User: The target is an EAL domain-containing protein from Planococcaceae.

Target sequence: MRKLFQTGSSVTIEDFSSLRINGPYALLKLGPDFAIISSGEYRIEAIGTDLTVETLSEEVAVFTFTSITAMNVTTGAEKEALHDA

Starting nanobody: QLQLVESGGGLVQPGGSLRLSCEASGFTFSDLLFGWYRQAPGKQRELVAFISTDGVTFYADSVKGRFTISRDNAKNTVYLQMNSLRPEDTAIYYCAAIRITGGSQKFYWGKGTPVTVSS

Structure prediction before any mutation:
Amino acid sequence: MRKLFQTGSSVTIEDFSSLRINGPYALLKLGPDFAIISSGEYRIEAIGTDLTVETLSEEVAVFTFTSITAMNVTTGAEKEALHDA
Amino acid sequence: QLQLVESGGGLVQPGGSLRLSCEASGFTFSDLLFGWYRQAPGKQRELVAFISTDGVTFYADSVKGRFTISRDNAKNTVYLQMNSLRPEDTAIYYCAAIRITGGSQKFYWGKGTPVTVSS
């Protein structure tokens, strides 16, 4: 049986100040104290202070804050909300 | 098709200044995010400065206080003002634009403009 290689993204938080995304992603919004990113079916919102964009390439993004104060991760919200009554 | 044309590079002495320009065409300029990147010989391309659609700016630690990114939506142009230049700023500087369409993201790169800081 032949296995297929899965391609996917990873999201890592280091020291509660650095957010790394490896793999396909899209910047949805970027402000001085927050970043909103999509990766696969997930929407990731990171909120903190003094955001720095350390790396930004096609498949790697690294955002560093003085500290991350909140993270919100959601998935499939618009599909689920409309169809799961 | 989005095209990016950089200009303004050249040879300059340490302590000098240069202003790089990046003219974008082929897409609605105000919907794009822009970055300046640089690559020195034998090194990886690194982000230098970045500007969001709303004009929020970000800088690498090595250039903070010396470089300023700005955008002029009326002229479809992004600038990098480089002051107090040092030999370690020597690199090819690239303009990049990020376009988000339908849940996907695409980077567009200019051909680069060389900057040499040398006596």

Model: All structures and outcomes here are computed predictions, with no experimental confirmation.

User: Numbering each chain sequentially, what does I100Y+G103A in the binder's CDR3 do?

Model: It ranks lower than the starting design, which remains the parent. Binder I100 rests against target L27, while G103 grazes target A26. Both mutations add bulk and may crowd this strand, but the variant has no reliable pose to show it.

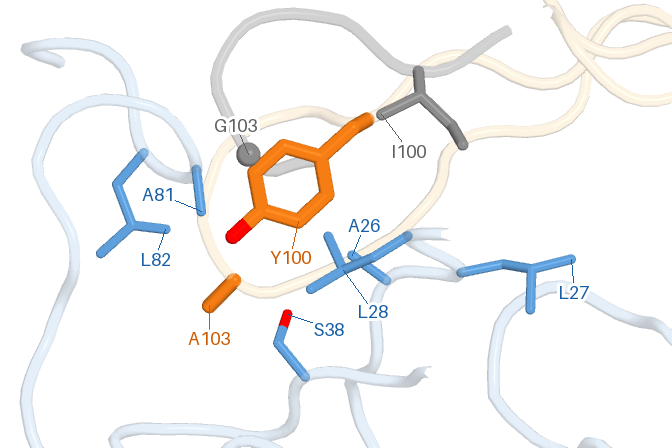
I100Y+G103A near target A26 and L27, with old side chains gray, new ones orange and target residues blue. In every panel, a dashed line is a polar contact in that particular model; some don't hold up in repeat predictions, and the text doesn't count them.

User: What about F58Y+K106R?

Model: This variant underperforms in silico. The parent's F58, in CDR2, lies on a hydrophobic patch of target L30, L51 and V53, and its K106, in CDR3, makes no lasting contact. Tyrosine adds a hydroxyl, but the new pose is too uncertain to explain the loss.

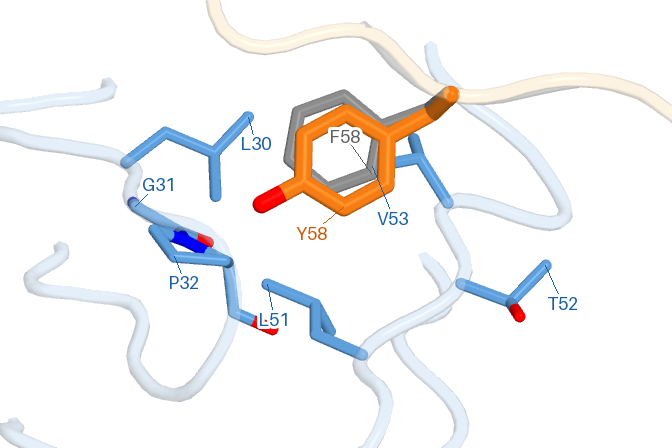
F58Y laid onto the parent's pose, beside target L30, L51 and V53.

User: And Y59Q+F107T?

Model: It is expected to be a much weaker binder. In the parent, Y59 of CDR2 only brushes target T52, whereas F107 of CDR3 covers target L56, S57 and E58. A small, polar threonine probably cannot replace that ring, though the new contacts are unresolved and either mutation could contribute.

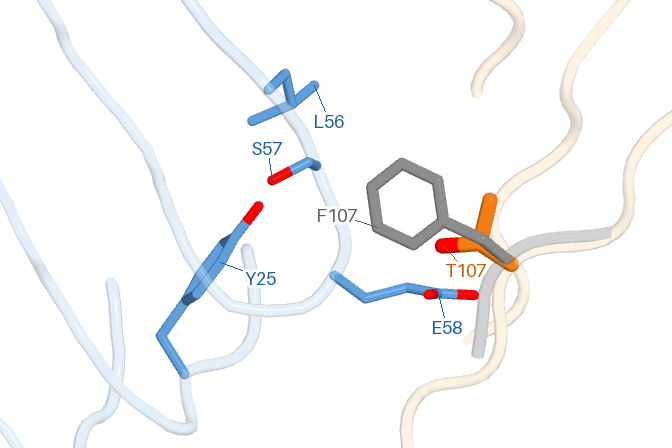
F107T overlaid on the parent's pose, near target L56, S57 and E58.

User: How does F50A+F107N fare?

Model: It ranks far lower. Binder F50, in CDR2, sits against target L27, L30 and L56, sharing that last leucine with binder F107. Removing both rings likely strips away much of the hydrophobic contact, and no dependable pose emerges.

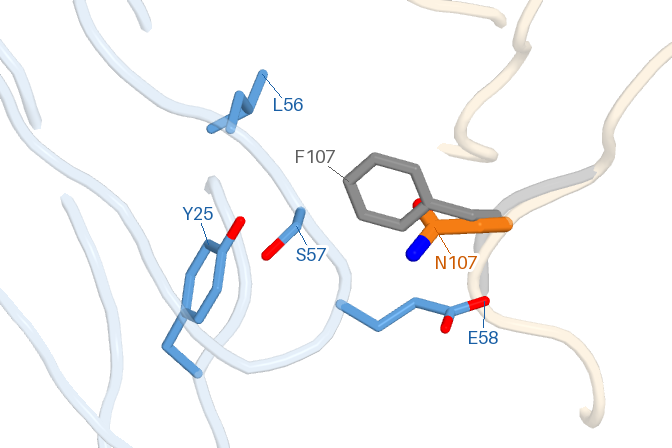
F107N on the parent's pose, with target L56, S57 and E58.

User: What happens with S52A+T53Y+V56S in CDR2?

Model: The combination is predicted to weaken binding. Binder V56 leans on the target's G31 and P32 loop, binder S52 skims target L30, and binder T53 has no steady partner. Serine may suit that loop less well than valine, but the variant cannot be placed reliably.

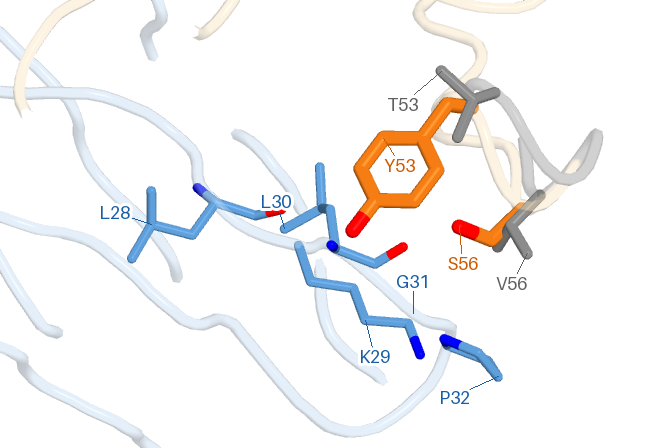
T53Y+V56S laid onto the parent's pose, near target L30, G31 and P32.

User: And V56G+F107L?

Model: It underperforms the parent in silico. Glycine removes the side chain that meets target G31 and P32, and leucine replaces the ring over target L56, S57 and E58. Reduced packing is plausible, although the resulting arrangement is unclear.

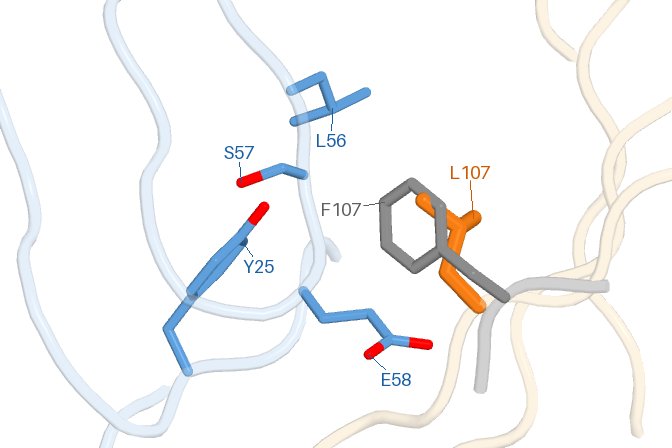
F107L beside target L56, S57 and E58.

User: What does F58Y+F107V do?

Model: It is predicted to weaken binding sharply. Both aromatic contacts change together, and the short, branched valine may fail to reach target L56, S57 and E58. With no trustworthy pose, the two effects cannot be separated.

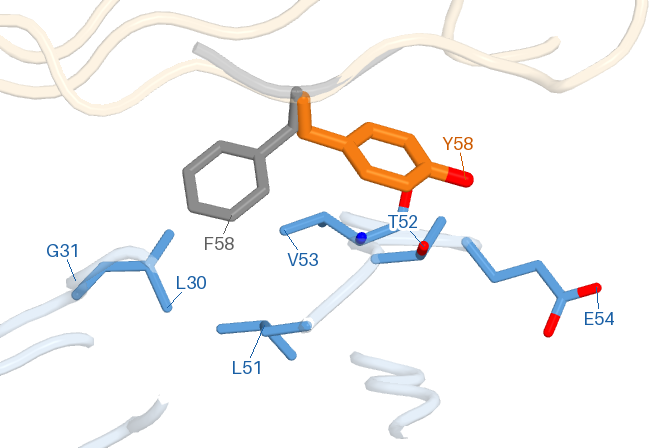
F58Y overlaid on the parent's pose, near target L30, L51 and V53.

User: And F58Y+F107L?

Model: This also ranks far lower. Leucine is longer than valine and still hydrophobic, yet the variant finds no convincing placement. The contacts do not explain so large a loss from such mild mutations.

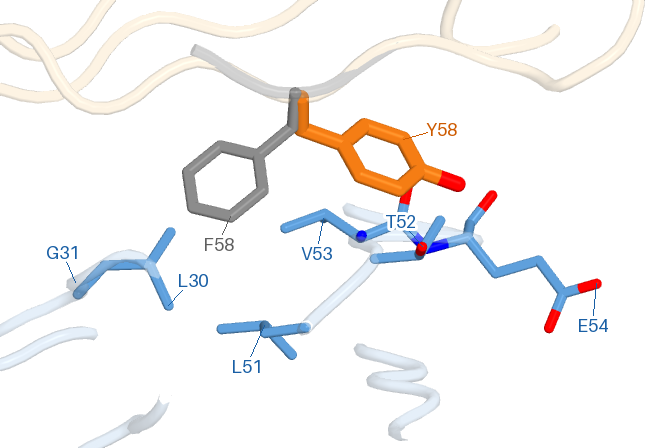
F58Y on the parent's pose, with target L30, G31, L51 and V53.

User: What about S52R+G103H?

Model: It underperforms badly in silico. Binder S52 and G103 are small residues that just reach target L30 and A26, respectively. Arginine and histidine may be too bulky there, though their positions are uncertain.

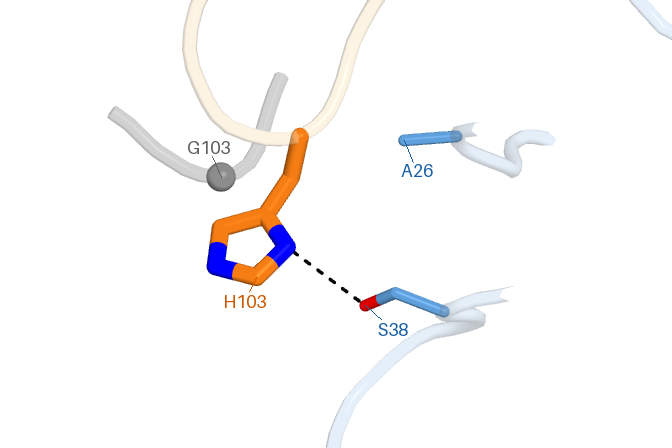
G103H near target A26 and S38.

User: How does F58Y+I98L+F107L fare?

Model: It is expected to be a stronger binder and becomes the parent. Binder Y58 keeps the hydrophobic patch and adds a hydrogen bond to the backbone of target G31. In CDR3, L98 touches target L56 as isoleucine did, while L107 leaves that residue, stays against target S57 and E58, and gains a backbone hydrogen bond with the latter. Elsewhere, binder I100 shifts from target L27 to A26, and binder Q105 trades packing against target A26 for a backbone-to-backbone bond with target Y25.

Only I98L separates this variant from F58Y+F107L, so it makes the difference in this background. Leucine's different branching may let CDR3 settle more comfortably.

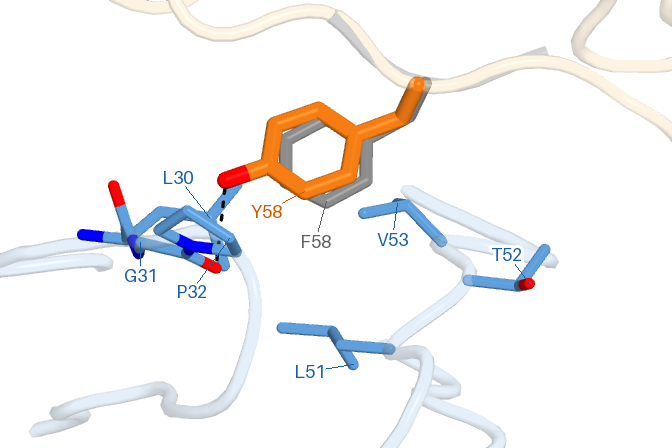
F58Y beside target L30, G31, L51 and V53.

User: What does S52D+Y59G+K106A do to this parent?

Model: The variant ranks far lower. These binder residues only graze target L30, T52 and E58, respectively, so lost contacts explain little. Aspartate may put a charge beside the leucine, or glycine may loosen CDR2, but there is no firm pose to check.

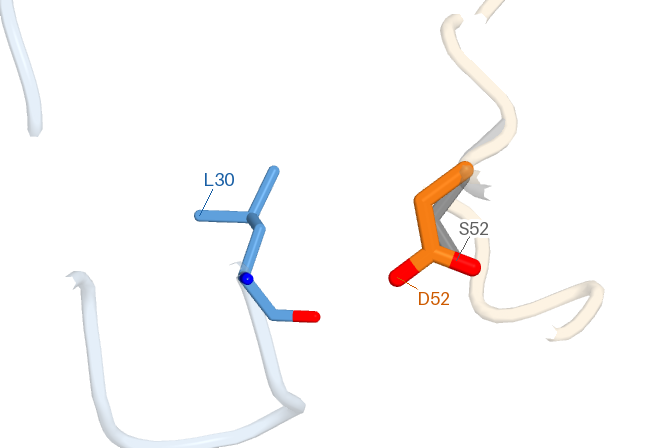
S52D laid onto the parent's pose, near target L30.

User: And Y58F+I100V?

Model: It outperforms the parent in silico and is carried forward. Binder F58 gives up the hydrogen bond to target G31 but still covers target L30, L51 and V53, suggesting that the ring matters more than that bond. Binder V100 meets target A26 just as isoleucine did. These contacts do not account for the gain.

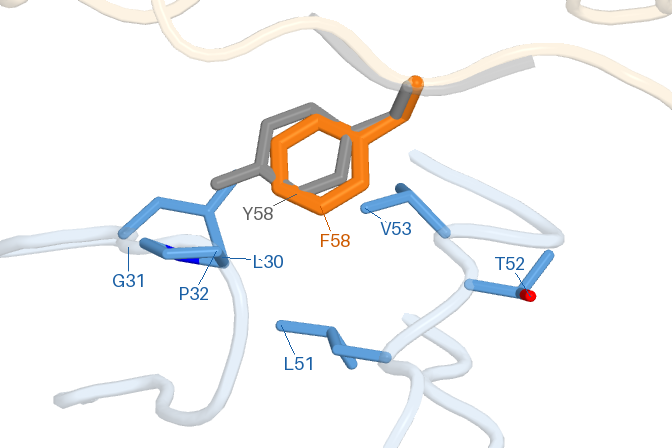
Y58F with target L30, G31, L51 and V53.

User: What about F50Y+V56S?

Model: A much weaker binder is expected. Tyrosine brings a hydroxyl toward target L27, L30 and L56, where burying it could be costly, and serine replaces a nonpolar contact with target P32. The pose is unresolved, and neither mutation is isolated.

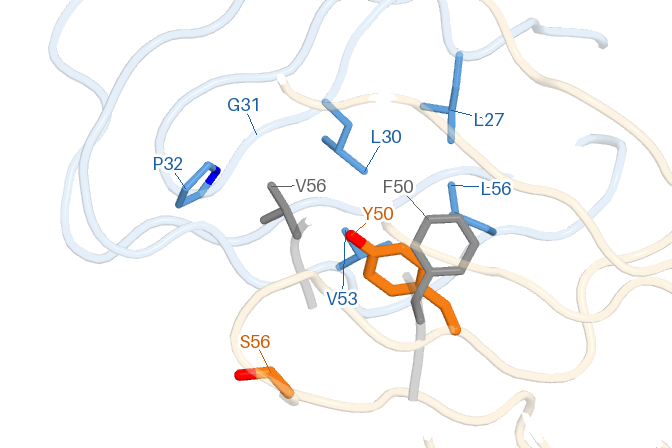
F50Y+V56S near target L27, L30, P32 and L56.

User: How about F50V+K106Y?

Model: It is predicted to weaken binding. Where binder F50 fits against the target's leucines, V50 only brushes target L30 and V53. Binder Y106 skims target E58 much as lysine did. The missing ring is the likelier cause, and a new contact between framework L47 and target T55 does not make up the loss.

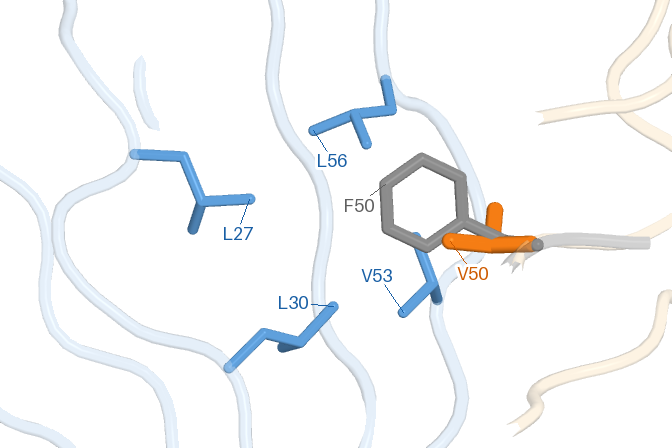
F50V among target L27, L30, V53 and L56.

User: What happens with L33F+F58Y?

Model: It ranks about level with the parent, which is kept. In CDR1, L33 hardly reaches target L27, whereas F33 lies against target L27 and L30. Binder Y58 regains the hydrogen bond to the backbone of target G31. Why the added contacts bring no net benefit is unclear.

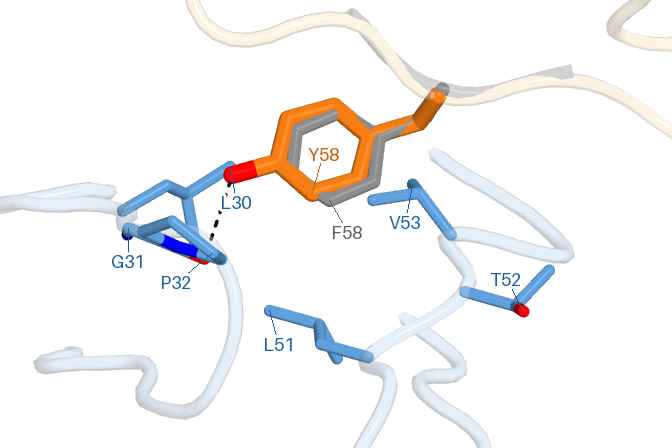
F58Y near target L30, G31, L51 and V53.

User: And V56T+F58Y?

Model: This pair is predicted to strengthen binding, giving a new parent. Binder residue 56 moves from target P32 to K29 and F34. Binder Y58 holds the hydrophobic patch, also touches target G31, and hydrogen-bonds to the backbone of target V53. Nearby, binder S52 meets target K29 and bonds to the backbone of target L30, and binder D54 forms a salt bridge with target K29. Binder L98 loses contact with target L56.

Threonine is shaped like valine but carries a hydroxyl, which may suit this more polar CDR2 arrangement. The credit still belongs to the pair.

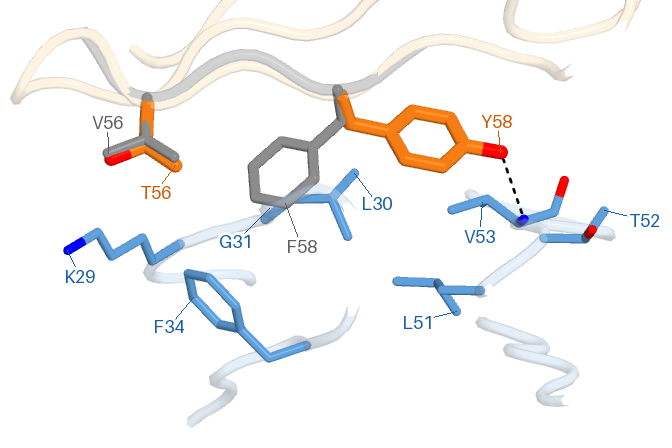
V56T+F58Y near target K29, F34 and V53, with the old binder laid onto the new pose.

User: What does T56G+T101E+S104R do?

Model: It underperforms in silico. Binder G56 loses threonine's packing with target K29 and F34 and merely grazes target L30. In CDR3, E101 has no steady contact, like the threonine before it, while R104 rests on target P24, which serine only brushed. Binder L98 also loses target L27, and binder Q105 loses hydrogen bonds to target Y25 and S57. These losses probably outweigh the arginine's contact.

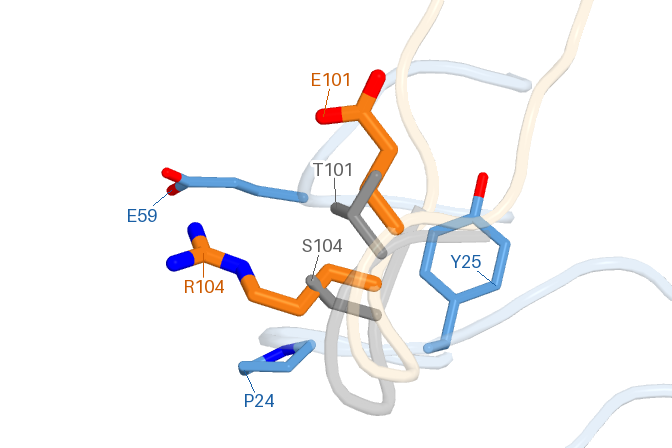
T101E+S104R near target P24, Y25 and E59.

User: Which design is best overall?

Model: The one carrying V56T+F58Y+I98L+I100V+F107L, which ranks far higher than the start and has a confidently predicted interface.

Final sequence: QLQLVESGGGLVQPGGSLRLSCEASGFTFSDLLFGWYRQAPGKQRELVAFISTDGTTYYADSVKGRFTISRDNAKNTVYLQMNSLRPEDTAIYYCAALRVTGGSQKLYWGKGTPVTVSS

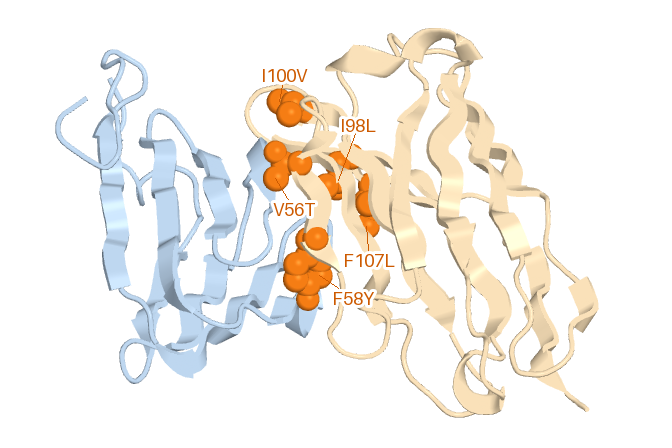
The final complex, with the target pale blue, the binder pale orange and side chains that differ from the start as orange spheres.

User: What does this target want from a binder?

Model: The predictions favor aromatic rings on its hydrophobic strands: binder F50 against target L27, L30 and L56, and phenylalanine or tyrosine at binder 58 over target L30, L51 and V53. Around them, they favor a compact, polar CDR2, with S52, D54 and T56 gathered at target K29 when binder 58 is tyrosine.

In CDR3, the preferred side chains are aliphatic: L98, V100 and L107, with L107 succeeding only alongside L98. Hydrogen bonds to the target's backbone complete the modelled interface, from framework Y37 to target L56 and from binder Q105 to target L27 and S57.

The predictions disfavor variants that replace binder F50, shrink binder 56 to glycine or serine, put a charge at binder 52, or place a small or polar residue at binder 107. All of these mutations come in combinations, so each is best judged together with its neighbors.